# Designing a minibinder against a Bacteroides leucine-rich repeat protein

The binder covers a short strand of the target, the loops on either side and a small helix near the N-terminus, a surface that mixes backbone groups with hydrophobic side chains. The target is a leucine-rich repeat domain-containing protein from Bacteroides, possibly just one domain of it. All structures and outcomes here are computed, so a change in binding is a prediction and never a measurement.

Target sequence: MTGCKYQNCSGLTSIVIGNGIKRLPTYVFGGCTSLSSIIIPANVETIETKAFKDCSALKEIHVKNPLPPTVYDAFSTYSHVVLYVPIGSKEAYQNHSIWGKFSTIIEE

Starting binder, 80 residues: SKIAYAMDVEGVLVVLFVEKITDGDKTYYKIKILAEKDTKKIRELVKDLRKLNDKDLSEKEAKKAIKLFEKINKKVAKLQ

The binder's first strand pairs with the target's backbone from T13 to G18, while its second and third strands contribute side chains. Mutations are always in the binder. Each mutant is made from, and compared with, the working design, meaning the best so far.

## The first strand and the loop after the third

Problem: What does I3F, in the first strand, do?

Solution: It is predicted to be harmless, with no gain. The ring rests against target S14 as isoleucine did, and a new backbone hydrogen bond from binder L34 to target T2 brings no evident benefit. I3 stays.

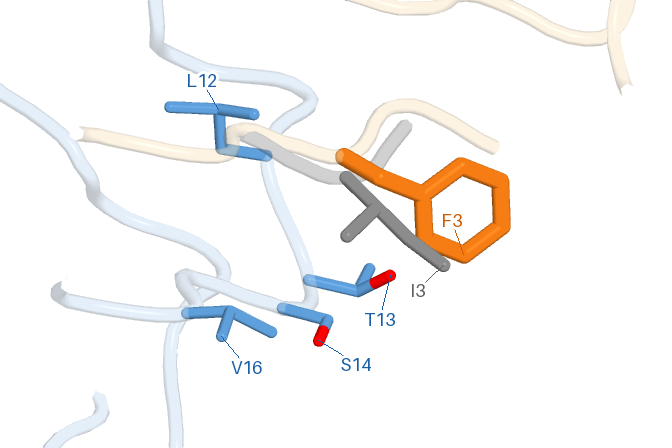
I3F near target L12, T13, S14 and V16, with the old side chain gray, the new one orange and the target's residues blue. In every panel, a dashed line is a polar contact in that particular model; the text counts only contacts that most of the models share.

Problem: How does the loop mutation E36T fare?

Solution: It ranks worse. Glutamate forms a salt bridge with target R23, whereas the short, neutral threonine only grazes target Y6. Binder F17 also loses contact with target Q7. Removing the negative charge may be the cost, and E36 is kept.

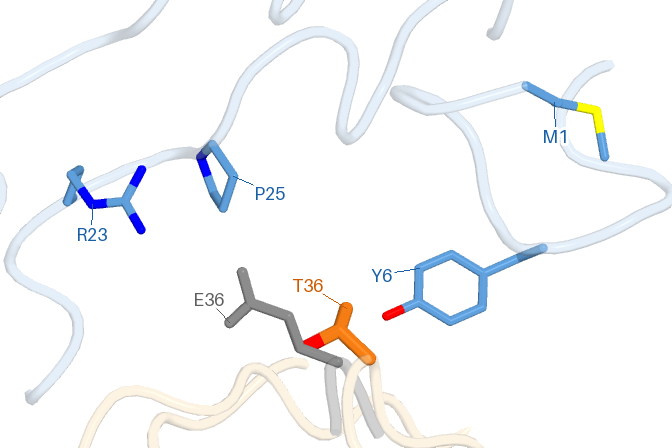
E36T with target M1, Y6, R23 and P25.

## Side chains of the sheet

Problem: What follows from A6L, in the first strand?

Solution: The mutant is predicted to bind better. Leucine keeps alanine's backbone hydrogen bonds to target V16 and G18 and also reaches target I21 and F29, probably burying hydrophobic surface that a methyl group leaves uncovered. A6L enters the working design.

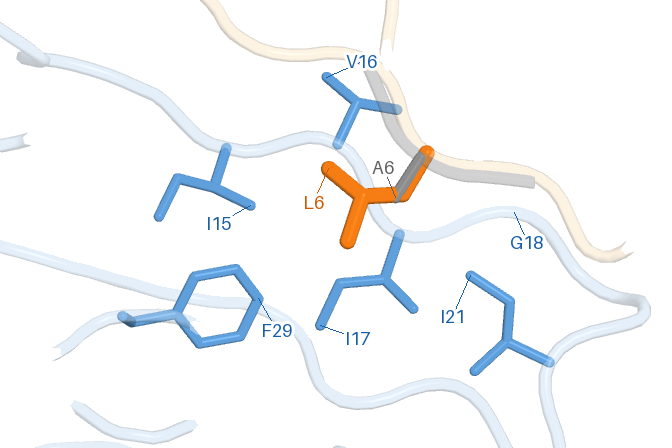
A6L among target I15, V16, I17, G18, I21 and F29.

Problem: In the second strand, what is the effect of V15F?

Solution: This is a predicted gain. Valine touches target Y6, while phenylalanine spans both Y6 and V28. The larger ring plausibly covers more of this nonpolar surface, and it is carried forward.

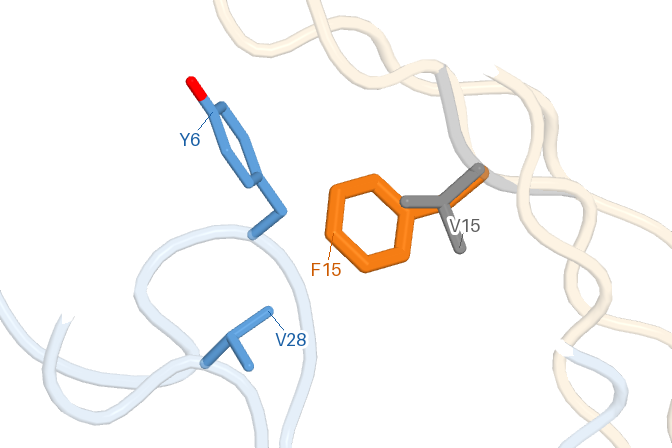
V15F beside target Y6 and V28.

Problem: How does A35L, in the third strand, compare?

Solution: Predicted binding is essentially unchanged. Neither residue makes lasting contact with the target, so the added bulk has no apparent partner. Binder K2 loses its backbone hydrogen bond to target T13 without evident penalty. A35 stays.

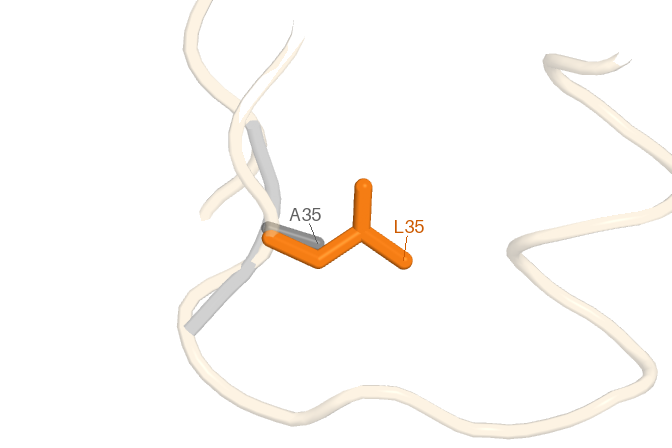
A35L, with no target residue near enough to be drawn.

## The first strand and the second helix

Problem: What happens when L6V+N73E changes both the first strand and the second helix?

Solution: The mutant ranks level with the working design. Valine retains leucine's backbone bonds and its contacts with target I21 and F29. At position 73, asparagine hydrogen-bonds to target N19, while glutamate bonds to that residue's backbone and lies against target G18. The mutations could each be neutral or could offset one another. Neither is adopted.

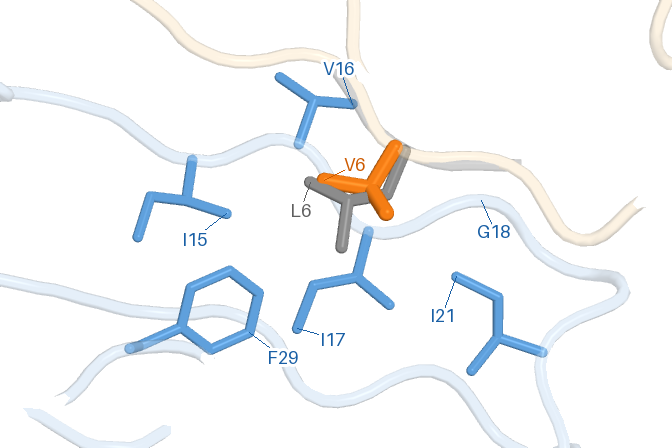
L6V with target I15, V16, I17, G18, I21 and F29.

Problem: What about I3M+N73E?

Solution: The pair is predicted to be helpful. Methionine takes over isoleucine's contact with target S14. Glutamate lies against target G18 and now hydrogen-bonds to the backbone of both N19 and G20, although binder K2 loses its bond to target T13. A carboxylate suits a loop's exposed backbone NH groups, which offers an explanation, but neither mutation is tested alone. Both join the working design.

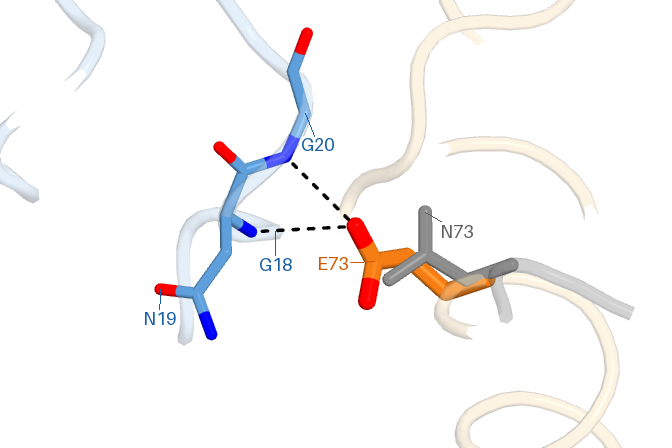
N73E next to target G18, N19 and G20.

Problem: How does the first strand respond to A4Q+L6F?

Solution: The result is a large predicted loss. Both positions keep their backbone bonds, glutamine still meets target L12, and phenylalanine adds target I17 and L24 to leucine's partners. However, binder D8 and L13 lose target I21, and binder F17 loses target L12. The extra bulk may push the surrounding sheet away, though the blame cannot be assigned to either mutation. A4 and L6 remain.

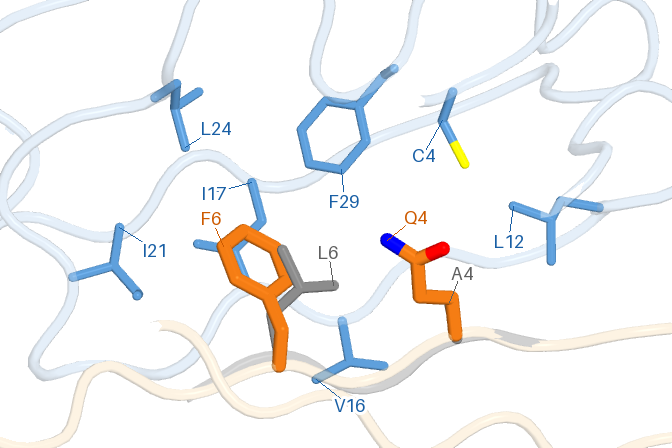
A4Q+L6F amid target C4, L12, V16, I17, I21, L24 and F29.

Problem: What does L6A do in the present working design?

Solution: It is predicted to bind worse. The backbone bonds to target V16 and G18 survive, but the contacts with target I21 and F29 disappear. This mirrors A6L and supports the idea that the side chain contributes beyond strand pairing. Leucine stays.

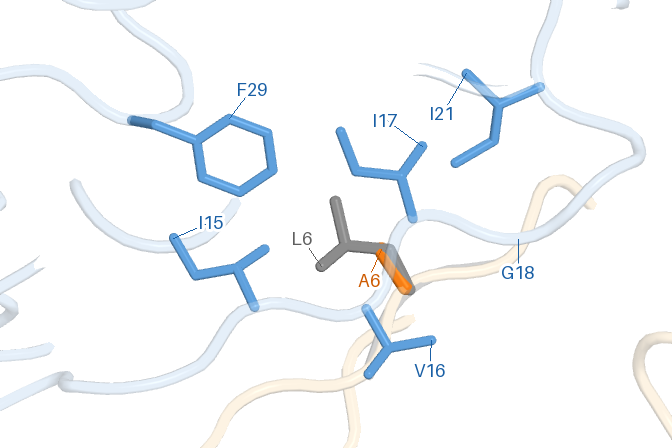
L6A facing target I15, V16, I17, G18, I21 and F29.

Problem: How does A4V+M7V, also in the first strand, turn out?

Solution: It is predicted to be harmful. V4 keeps alanine's backbone bonds and its contact with target L12, and adds target I15. Position 7 only brushes target I21 with either side chain. As in the mutant containing A4Q, binder F17 loses target L12, which hints at crowding around position 4, but M7V could equally be responsible. Both are dropped.

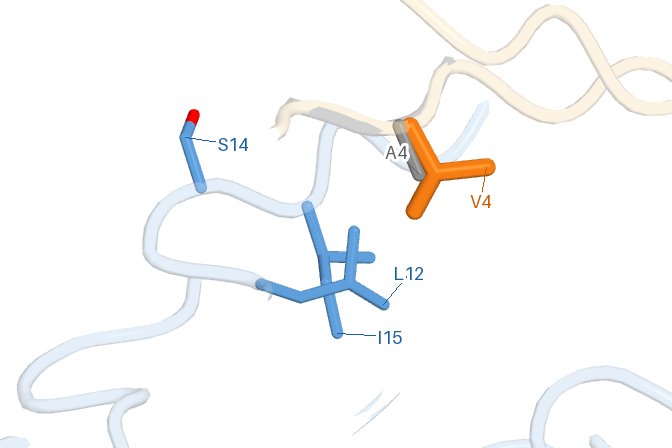
A4V with target L12, S14 and I15.

Problem: At the binder's N-terminus, what comes of S1M?

Solution: The prediction hardly moves. Serine and methionine both just skim target T13, so the longer side chain seems to find nothing to bury at this margin of the interface. S1 is retained.

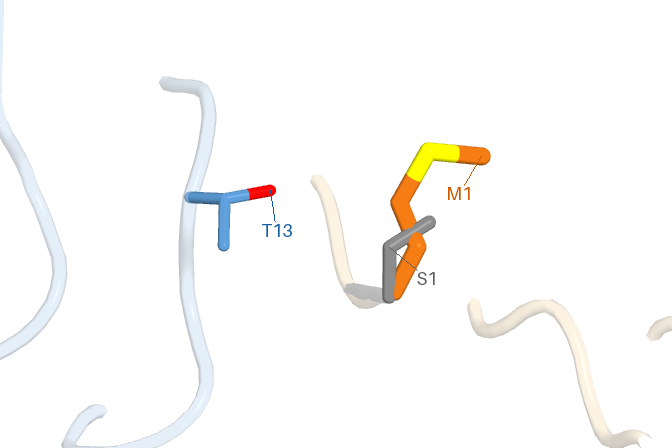
S1M near target T13.

## The second and third strands

Problem: What is the outcome of L13I, in the second strand?

Solution: It ranks about even. Leucine touches target I21 and P25, and isoleucine keeps only P25, while binder F15 picks up target Y6, a contact that comes and goes between models. The shifts may balance, and L13 stays.

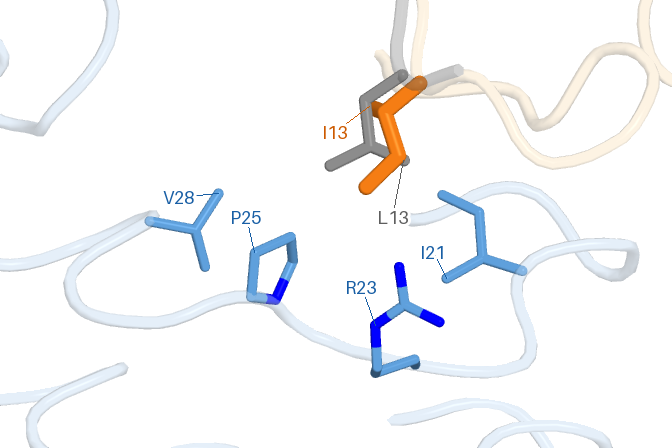
L13I with target I21, R23, P25 and V28.

Problem: And the same substitution in the third strand, L34I?

Solution: This is predicted to be neutral. Both isomers sit against target Y6, suggesting that the aromatic ring accepts either aliphatic shape. The working design keeps L34.

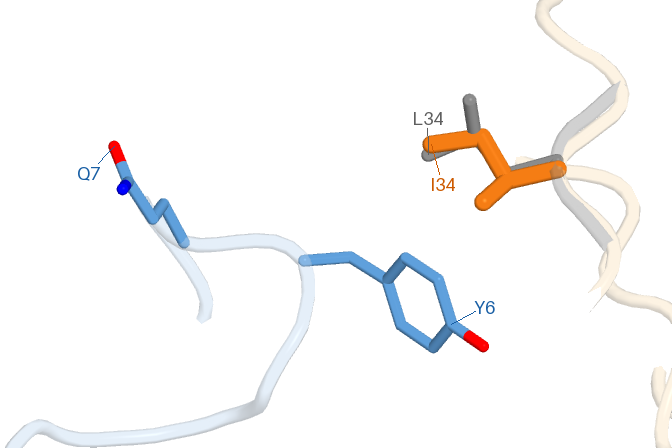
L34I beside target Y6 and Q7.

## Around the target's hydrophobic patch and adjoining loops

Problem: What results from L6A+A77V, in the first strand and second helix?

Solution: The mutant is predicted to bind worse. Position 6 again gives up target I21 and F29, and valine at 77, like alanine, scarcely reaches target G20. Binder F15 gains target Y6 and F29, and binder K2 regains its bond to target T13, yet these do not compensate. Since L6A alone ranks worse, it is the likely cause. Neither mutation is kept.

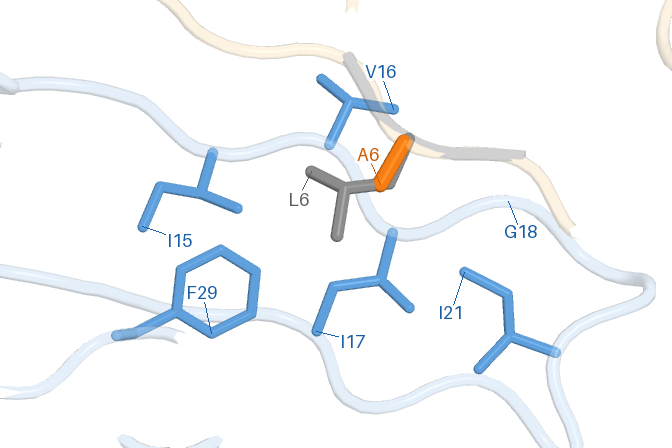
L6A shown with target I15, V16, I17, G18, I21 and F29.

Problem: Back in the binder's loop, how does E36D perform?

Solution: There is no clear predicted change. In this working design, E36 no longer shows the salt bridge and only glances off target M1 and P25. Aspartate hydrogen-bonds to target Y6, which binder F15 also contacts, with no net advantage. Set beside E36T, this suggests that charge matters more than length, though the backgrounds differ. E36 remains.

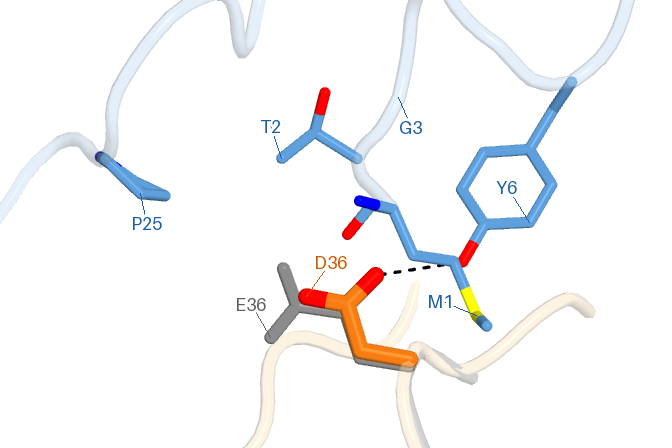
E36D with target M1, T2, G3, Y6 and P25.

Problem: What does M7I do in the first strand?

Solution: It brings a predicted loss. Either residue makes only slight contact with target I21, while binder K2 gains its bond to target T13 and binder F15 gains target Y6. These contacts do not explain the result. Both this mutant and the one containing M7V put a beta-branched residue here, so the binder's own packing may be involved. M7 stays.

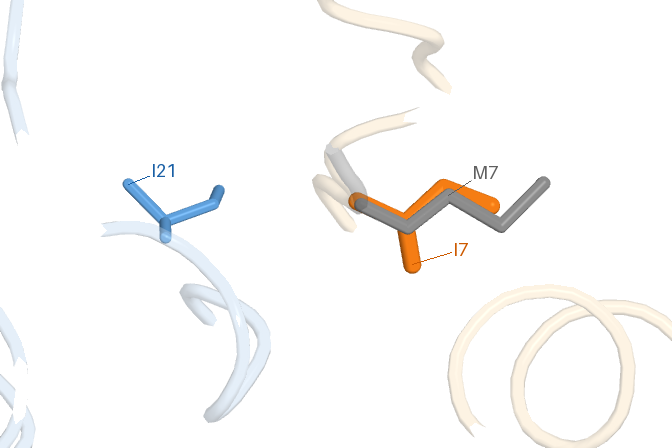
M7I near target I21.

Problem: In the second helix, what is the effect of E73F?

Solution: The mutant ranks far worse. Phenylalanine still lies against target G18 but cannot make glutamate's hydrogen bonds to the backbone of target N19 and G20. A bulky ring probably leaves those polar groups without a partner. E73 is kept.

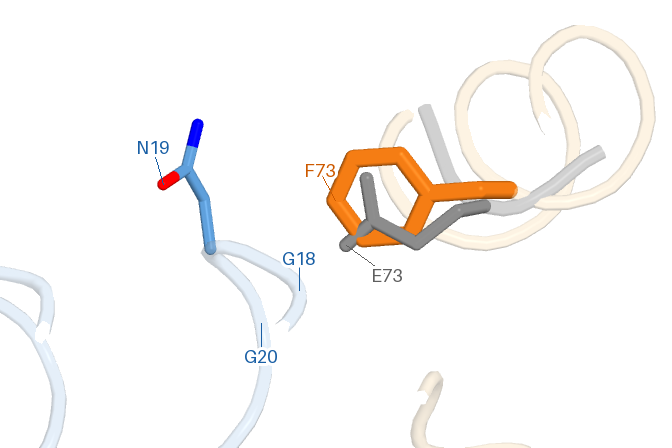
E73F against target G18, N19 and G20.

## What the target wants from a binder

The best design carries I3M+A6L+V15F+N73E. It is predicted to bind far better than the start, and its interface is modelled with confidence.

Final binder sequence: SKMAYLMDVEGVLVFLFVEKITDGDKTYYKIKILAEKDTKKIRELVKDLRKLNDKDLSEKEAKKAIKLFEKIEKKVAKLQ

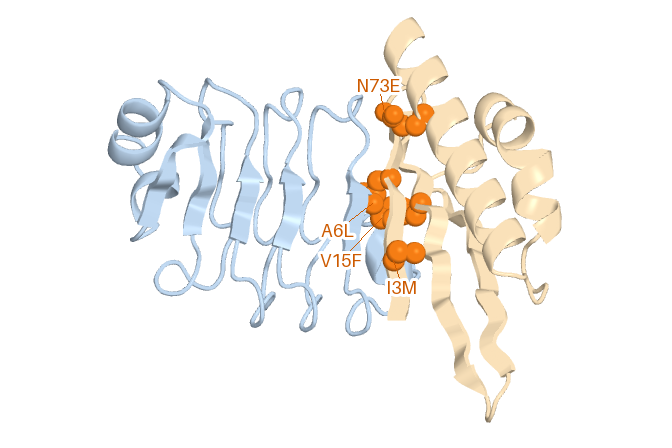
The whole final complex, with the target pale blue, the binder pale orange and the side chains that differ from the start as orange spheres.

The predictions favor a first strand whose positions 2, 4 and 6 pair with the backbone of target T13, S14, V16 and G18. Binder position 6 does best with a medium aliphatic side chain against target I21 and F29: leucine has the clearest support, and valine may serve. Phenylalanine is favored at binder position 15, where it meets target G3 and V28 in the final model. Around it, binder F17 covers target Q7 and L12, and positions 13 and 34 accept leucine or isoleucine.

The target's G18 to G20 loop appears to want a hydrogen-bond acceptor, supplied by binder E73. An acidic residue also seems preferable at binder position 36, although its salt bridge does not persist. M3 is supported only in combination with E73, and larger side chains at positions 1 and 35 offer no predicted gain.

The predictions argue against alanine at binder position 6, isoleucine at 7, threonine at 36 and especially phenylalanine at 73. Enlarging A4, branching position 7 with valine or placing a ring at position 6 also calls for caution, though these changes rank worse only as parts of double mutants.